# Side-chain swaps in a minibinder for an RpiR family regulator

The target is an RpiR family transcriptional regulator from Bacillaceae, or possibly one domain of it. Its site is a mostly helical surface where hydrophobic side chains lie among lysines, bordered by short loops.

Target sequence: MNSLLTKIENQLNQLTEAERQIGKFIIENAKLVPNMTTKDLSEKTGVSEASVVRFCKSIGMKSFKSFKLELVKDLTLSETDITDFSILQKKDSPYDLFHKVTYVNKHAIESTLASLDKNELNKAVESIKGANKIIFFGVGGSATAAFDGHYKFTRLGFHSIMTHDFHYLITLIPYLSKGDIFVAISMSGKTKDVIELAQFAKKNGATLIAITNIDKSPLYKEADIRLCTPNVEQDFRIGTIASRMTQLNIIDTLYLSVFNSIGEKLVNRYHMAREEAVRLRR

Starting binder, 90 residues: MTEFEREFLERYKDVLSPRQQEIFLRFMRSGRNVLNSDDDDDDDDVPLILSSTLSELERKFSNSENEGEFYGMIRALRREFNVPDDDDDQ

Here is the predicted structure of the unmutated complex.
């Protein structure tokens, strides 16, 4: 599902300056907009009422009224997805749970479109492309994304390090320098071991990339580059599953972005490894 | 709070969590505010957007333990917003 806010964000560069100002205001104030008139929005953004009408048509809506209803739809549907988590039932069959888990994962991934900053993503890709060493670290469920990143960037020929051993990482981090990257992965951004290693890595000159929720946690505040996951429901027994999917989605995006950027140089070596694996057929 | 909102919340308070009650209340109020707005546009898409929203809400709660209750909720909302039922002939 392509949310209206995502559509606006993706089209911002194609809009006139007046329309772009309207689009930015709506993205930042989405919950208020359904209660505003064309005049209210015109006054808040400093553009004409005619520009508001033109903006709506540029986004594919016949009027501001239909635009506001589509926004109400988007806000309502995104929030009800969250509330389904709180009703895990004893009577749920495995298939009922599969449906709920599928629904939750789709929502979490789609919500990451709103939490992930385009400029931060571009910075992360550029930093990784020039990296000497990359350390991935996360604990518990976030260790899955850490290992996946490590595996994928090793396949691209990067010097990648991942271990669960906190004390072993303490011995490695002093050897980091400018041009090295520490990728810290924490759903809450409050995981003590993650924060301590991230701070130590920064002190030794590494760039800190955080994959963490959009809340301004200690890890969020420490990061040089922030790849934010959405703030999911407070009482997340099922929600921790979905948070992991958002982390993996970000890792995949980083991997494909770097592969696409330098792919010609790596293609021959990637093929060499695949050909040997096929030859060995183990 | 309108009389419809009060009756809706009272009828479904044991089916909806407090957070769900807040979300549906906001939907009802925002939808009403938009429909009653001073904007003069006679937009043919307005009933279609509302119908689509309610159909998607109904779909989200399919296979839930409270499927019958959610279906009733959606029908009540269709009536309140004077929105035709997309799938009456299903």
């Amino acid at each position: 599902m392509n949310s209206l806010l995502t559509k606006i964000e993706n089209q911002l560069n194609q809009l006139t300056e007046a329309e772009r100002q309207i689009g930015k205001f709506i993205i930042e104030n989405a919950k208020l907009v359904p209660n505003m008139t064309t005049k209210d929005l015109s006054e808040k953004t400093g553009v004409s009422e005619a520009s508001v009408v033109r903006f709506c048509k540029s986004i594919g809506m016949k009027s501001f009224k239909s635009f506001k209803l589509e926004l109400v739809k988007d806000l309502t549907l995104s929030e009800t997805d969250i509330t389904d988590f709180s009703i895990l039932q004893k009577k749920d069959s495995p298939y009922d749970l599969f449906h709920k888990v599928t629904y939750v994962n789709k929502h979490a991934i789609e919500s990451t479109l709103a939490s992930l900053d385009k400029n931060e993503l571009n910075k992360a890709v550029e930093s990784i492309k020039g990296a000497n060493k990359i350390i991935f670290f996360g604990v518990g469920g976030s260790a899955t994304a850490a290992f996946d990143g490590h595996y994928k960037f090793t396949r691209l020929g990067f010097h990648s390090i991942m271990t669960h051993d906190f004390h072993y990482l303490i011995t490695l981090i002093p050897y980091l320098s400018k041009g090295d990257i520490f990728v810290a992965i924490s759903m809450s951004g409050k995981t003590k071991d993650v924060i301590e290693l991230a701070q130590f890595a920064k002190k030794n000159g590494a760039t800190l990339i955080a994959i963490t929720n959009i809340d301004k946690s200690p890890l969020y505040k420490e990061a040089d580059i922030r790849l934010c996951t959405p703030n999911v429901e407070q009482d997340f027994r099922i929600g921790t599953i979905a948070s992991r999917m958002t982390q993996l989605n970000i890792i995949d995006t980083l991997y494909l972005s770097v592969f696409n950027s330098i792919g010609e140089k790596l293609v021959n070596r990637y093929h060499m490894a695949r050909e040997e694996a096929v030859r060995l057929r183990r | 709070m309108t009389e419809f909102e009060r009756e809706f919340l009272e009828r479904y308070k044991d089916v909806l969590s407090p957070r769900q009650q807040e979300i549906f209340l906001r939907f009802m109020r925002s939808g009403r505010n938009v429909l009653n707005s001073d904007d003069d546009d006679d937009d043919d898409d307005v009933p279609l957007i509302l119908s689509s929203t309610l159909s998607e809400l109904e779909r989200k709660f399919s296979n839930s333990e409270n499927e019958g209750e959610f279906y009733g909720m959606i029908r009540a909302l269709r009536r309140e917003f004077n929105v035709p039922d997309d799938d009456d002939d299903q």

The binder met this site with helix 2, helix 3 and the acidic loop between them. All structures and binding effects described here were predicted by computation, not measured. Each step was compared with the parent sequence, meaning the best design up to that point.

## The acidic loop and the flanking helices

The first step was Asp43Tyr. In the binder's loop, Asp43 had rested against target Lys62 and Ser63 and hydrogen-bonded to Ser63 and Ser66. The modelled interface deteriorated, and the swap was dropped. Tyrosine only grazed Lys62, and binder Asp45 traded its salt bridge with that lysine for a hydrogen bond to Ser66. A bulky ring probably could not replace a compact carboxylate between the serines.

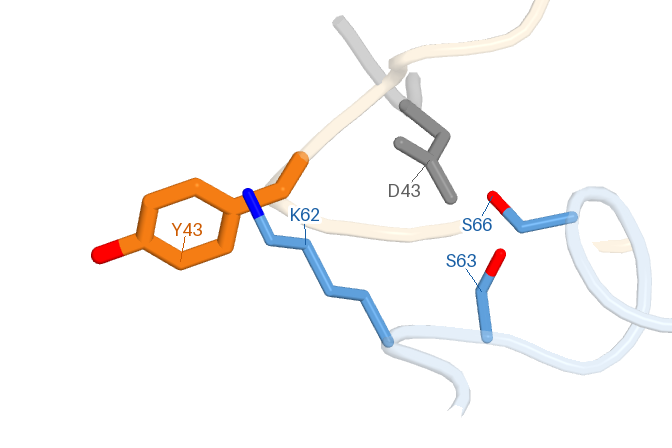
Asp43Tyr near target Lys62, Ser63 and Ser66, with the old side chain gray, the new one orange and target residues blue. Each close-up shows one of several predicted models, with close polar atoms joined by dashes; a bond that most other predictions lack is treated as absent in the text.

Next came Arg26Glu + Glu56Gln. Arg26, in helix 2, had formed a salt bridge with target Glu79 while lying near the like-charged target Lys31. Glu56, in helix 3, had paired with target Lys73 and touched Leu77. The predicted ranking hardly moved, so the parent sequence stayed. In a shifted pose, Glu26 found no lasting partner and Gln56 kept only Leu77. Either both salt bridges mattered little, or new contacts elsewhere offset their loss.

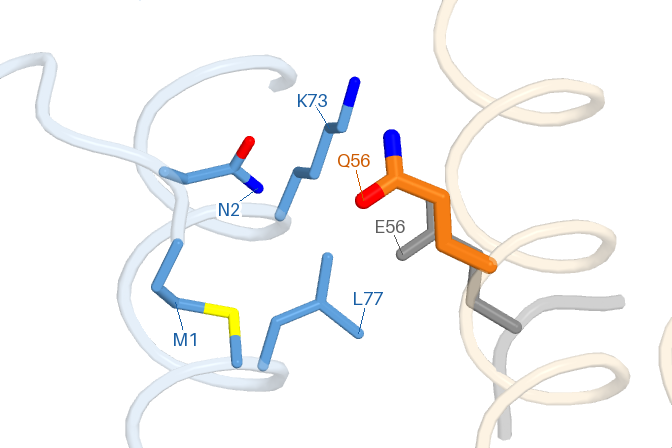
Glu56Gln with target Lys73, Leu77, Met1 and Asn2.

Leu50Thr changed a helix 3 residue that had nestled against target Leu69. A large predicted loss ruled it out. The variant could not be placed reliably on the target, so its contacts are unknown. Threonine is shorter, more polar and less suited to helices, and may have weakened both the hydrophobic contact and helix 3 itself.

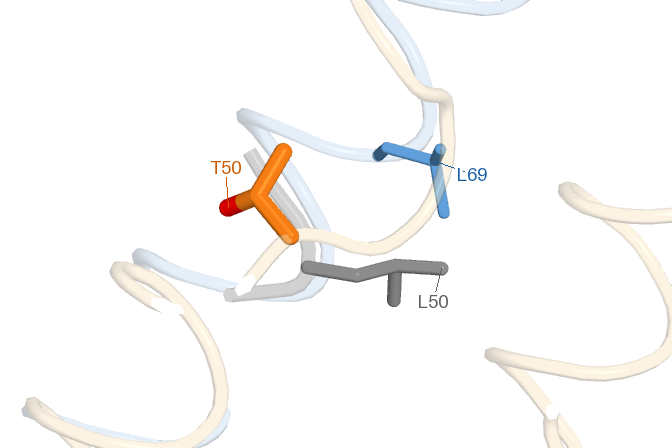
Leu50Thr laid onto the earlier pose beside target Leu69.

Glu56Arg reversed the charge of the binder residue that bridged to target Lys73 and touched Leu77. The calculation had no real preference, and the swap was not kept. Arginine still reached Leu77, despite the like charge of Lys73 nearby. Since glutamate, glutamine and arginine all kept that contact, charge at position 56 seemed unimportant.

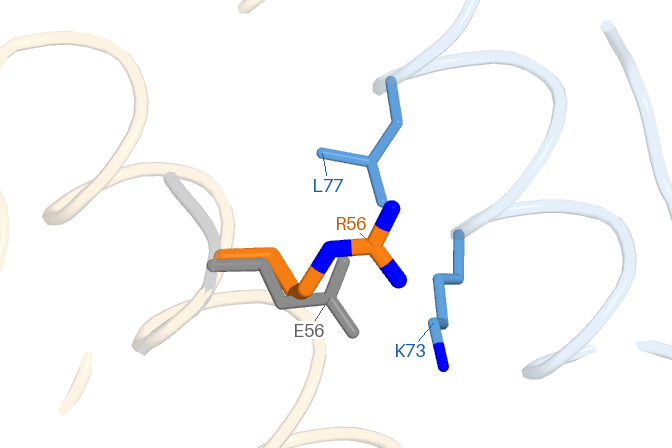
Glu56Arg by target Lys73 and Leu77, with the old binder laid onto the new pose.

Asp39Leu + Asp43Glu altered the loop. Asp39 had made a hydrogen bond to target Thr38 and a salt bridge to Lys68, while Asp43 held the two target serines. The pair underperformed in silico and was discarded. Neither new residue kept a stable contact. Leucine cannot supply those polar bonds and glutamate may have been too long, though their effects could not be separated.

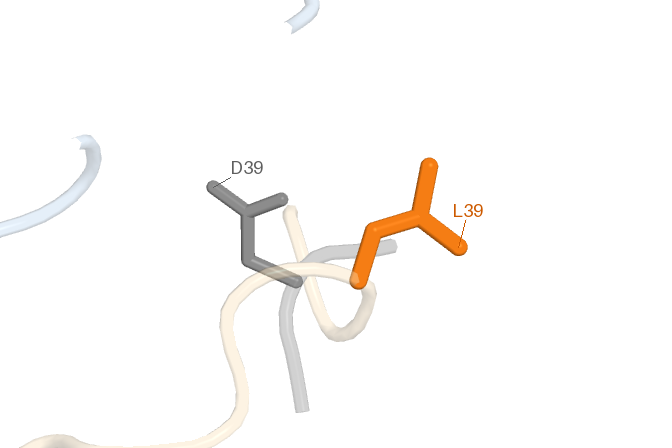
Asp39Leu, with the old binder laid onto the new pose and no target residue close enough to draw.

Leu50His put an imidazole ring where the binder's leucine had met target Leu69. It was strongly disfavored by the calculation and set aside. Again, no trustworthy pose emerged. Histidine is not small, so together with threonine it suggested that this position needed leucine's nonpolar character or shape, beyond mere bulk.

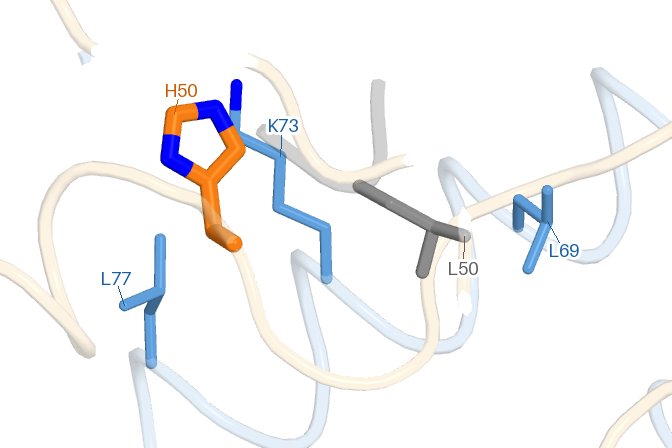
Leu50His laid onto the earlier pose among target Leu69, Lys73 and Leu77.

## Helix 2 and the start of the loop

Arg26Asn + Asp40Pro replaced the arginine lying near target Lys31 and Glu79, along with a loop aspartate that had no regular partner. The result was a predicted gain, and this became the parent sequence. Asn26 made no persistent contact, while Pro40 brushed target Thr38 and Lys65. Proline may have stiffened the loop. Relief from Lys31 repulsion was also possible, although the earlier Arg26Glu pair had removed it without benefit. Neither swap could be credited alone.

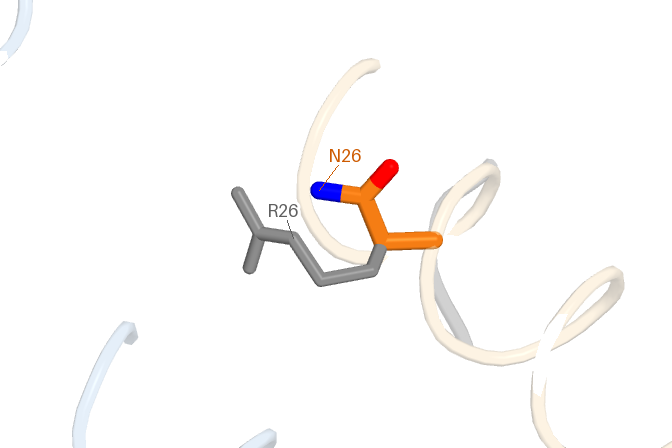
Arg26Asn, with the old binder laid onto the new pose and no target residue within drawing range.

Gly31Val added a side chain in helix 2, where the binder's glycine had scarcely reached target Leu69. The modelled interface improved, and the swap was carried forward. Valine now sat against Leu69, probably filling a gap and burying more of that hydrophobic side chain.

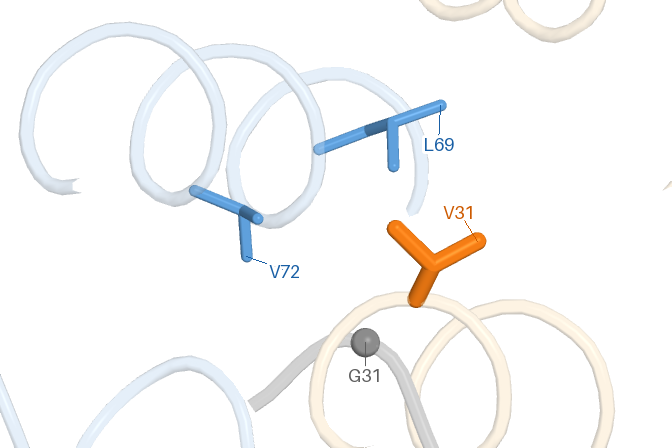
Gly31Val next to target Leu69 and Val72.

## Helix 3 and the adjoining loop

In helix 3, Ile49Lys replaced a residue that had leaned on target Ser66 and Leu69. The variant ranked about level in silico, leaving the parent sequence in place. Lysine kept Ser66 and formed a salt bridge with target Glu70, but both it and binder Leu50 lost touch with Leu69. New polar contacts apparently balanced the lost packing.

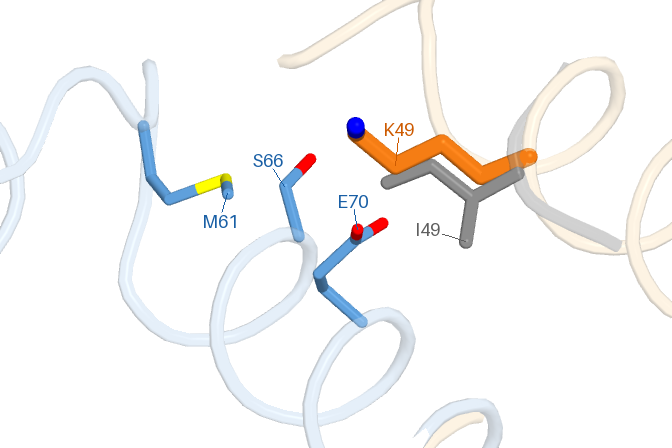
Ile49Lys with target Met61, Ser66 and Glu70, the old binder laid onto the new pose.

Ser37Lys lengthened a loop residue that had only skimmed target Lys65 and Lys68. There was no clear predicted change, and it was not adopted. The new lysine lay against target Thr37, a contact that seemed to add little.

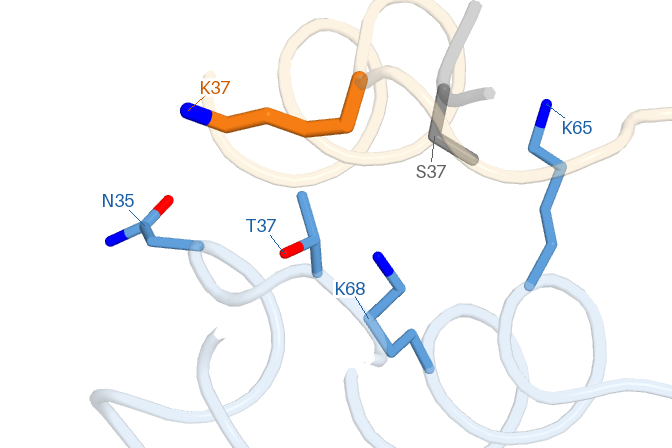
Ser37Lys among target Asn35, Thr37, Lys65 and Lys68.

The following step combined Asp44Thr + Leu57Phe. Loop residue Asp44 had lightly touched target Lys62, and Leu57 in helix 3 had rested on target Thr76 and Leu77. The calculation disfavored the combination, which was abandoned. Thr44 hydrogen-bonded to Ser63 and touched Ser66, and Phe57 kept leucine's partners. However, the pose moved, separating binder Asp45 from Lys62 and binder Val46 from Lys65. Those losses may have outweighed the additions, with either swap potentially responsible.

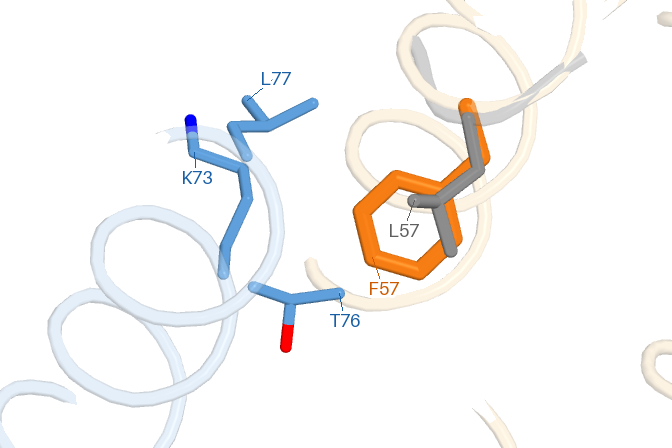
Leu57Phe near target Lys73, Thr76 and Leu77, with the old binder laid onto the new pose.

## Along helix 2 and across the loop

Asn33Asp + Leu35Trp changed the end of helix 2. Binder Asn33 had hydrogen-bonded to target Asn35, and binder Leu35 had made marginal contact with target Lys65. This variant ranked worse in silico and went no further. Asp33 touched Asn35 without the hydrogen bond, and tryptophan only grazed Lys65 and Leu69. Binder Val34 lost target Pro34 and Leu69, and Leu50 also lost Leu69. The missing amide donor, the bulky ring or both may have unsettled this packing.

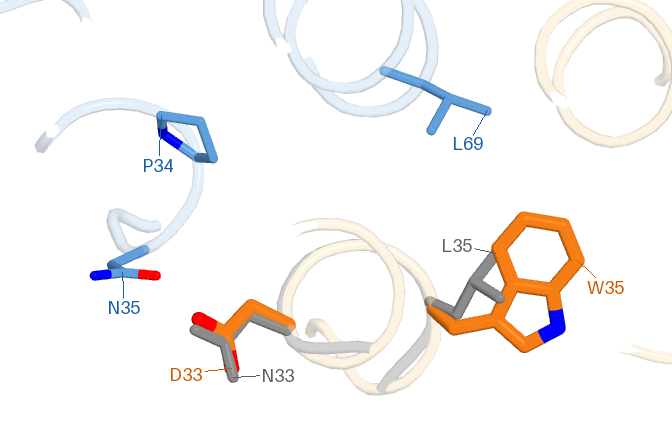
Asn33Asp + Leu35Trp near target Pro34, Asn35 and Leu69, with the old binder laid onto the new pose.

Ser30Gln extended a helix 2 side chain that had lain against target Val72. It outperformed the parent sequence in silico and replaced it. Glutamine kept the Val72 contact as the pose shifted. Binder Arg19 gained a salt bridge to target Glu79, a hydrogen bond to the Thr80 backbone and contact with Asp81, while binder Lys60 lost its bridge to Asp81. The benefit may have come from this reseating or from fuller coverage of Val72.

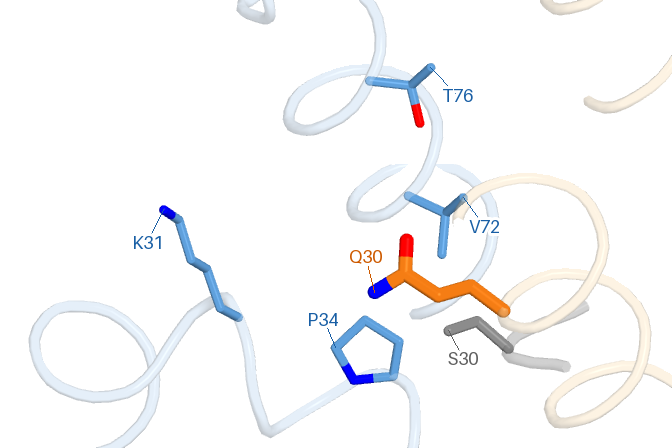
Ser30Gln with target Lys31, Pro34, Val72 and Thr76.

Asp43Glu + Asp45Glu lengthened two acidic side chains without changing their charge. Asp43 had touched target Lys62 and bonded to Ser63 and Ser66, and Asp45 had formed a salt bridge with Lys62. A predicted loss followed, so both aspartates stayed. The pose shifted and Glu43 held no lasting contact. Glu45 hydrogen-bonded to Ser66 and the Lys62 backbone but lacked the salt bridge. Reach probably mattered here as well as charge, although neither swap was tested alone.

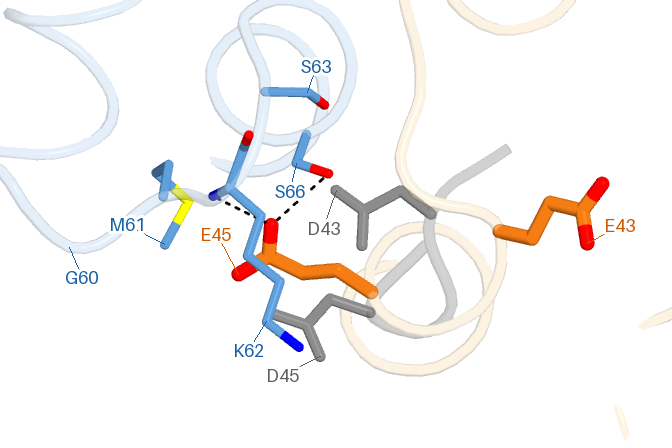
Asp43Glu + Asp45Glu by target Gly60, Met61, Lys62, Ser63 and Ser66, with the old binder laid onto the new pose.

## The interface as a whole

The best design carried Arg26Asn + Ser30Gln + Gly31Val + Asp40Pro. It showed a large predicted gain over the start, with a confidently modelled interface.

Final binder: MTEFEREFLERYKDVLSPRQQEIFLNFMRQVRNVLNSDDPDDDDDVPLILSSTLSELERKFSNSENEGEFYGMIRALRREFNVPDDDDDQ

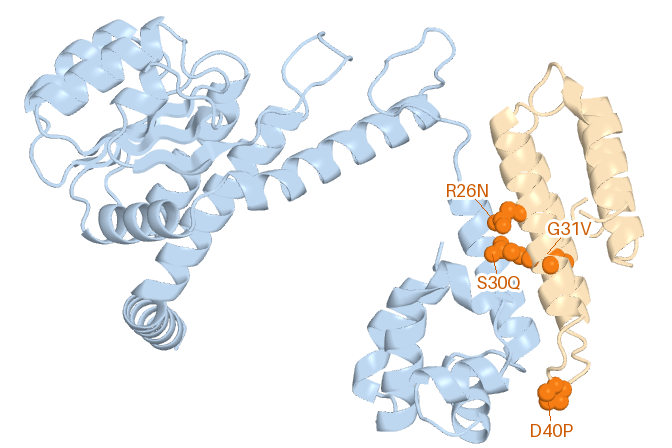
The final complex, with the target pale blue, the binder pale orange and side chains that differ from the start as orange spheres.

The predictions favored nonpolar side chains around target Leu69, supplied by binder Val31, Val34, Val46, Ile49 and Leu50. Position 49 also tolerated lysine. Binder Phe27 and Leu57 extended the packing across target Val72, Thr76 and Leu77, and glutamine was preferred to serine at position 30.

Around that patch, the favored design used aspartates: binder Asp39 for target Thr38 and Lys68, Asp43 for Ser63 and Ser66, and Asp45 for Lys62. Binder Asn33 bonded to target Asn35, and Arg19 met Glu79. Positions 37 and 56 were permissive.

Above all, the predictions argued against polar replacements for Leu50. Every variant that replaced Asp43 with a larger residue also ranked worse, as did the paired swaps that introduced aromatic rings at positions 35 and 57.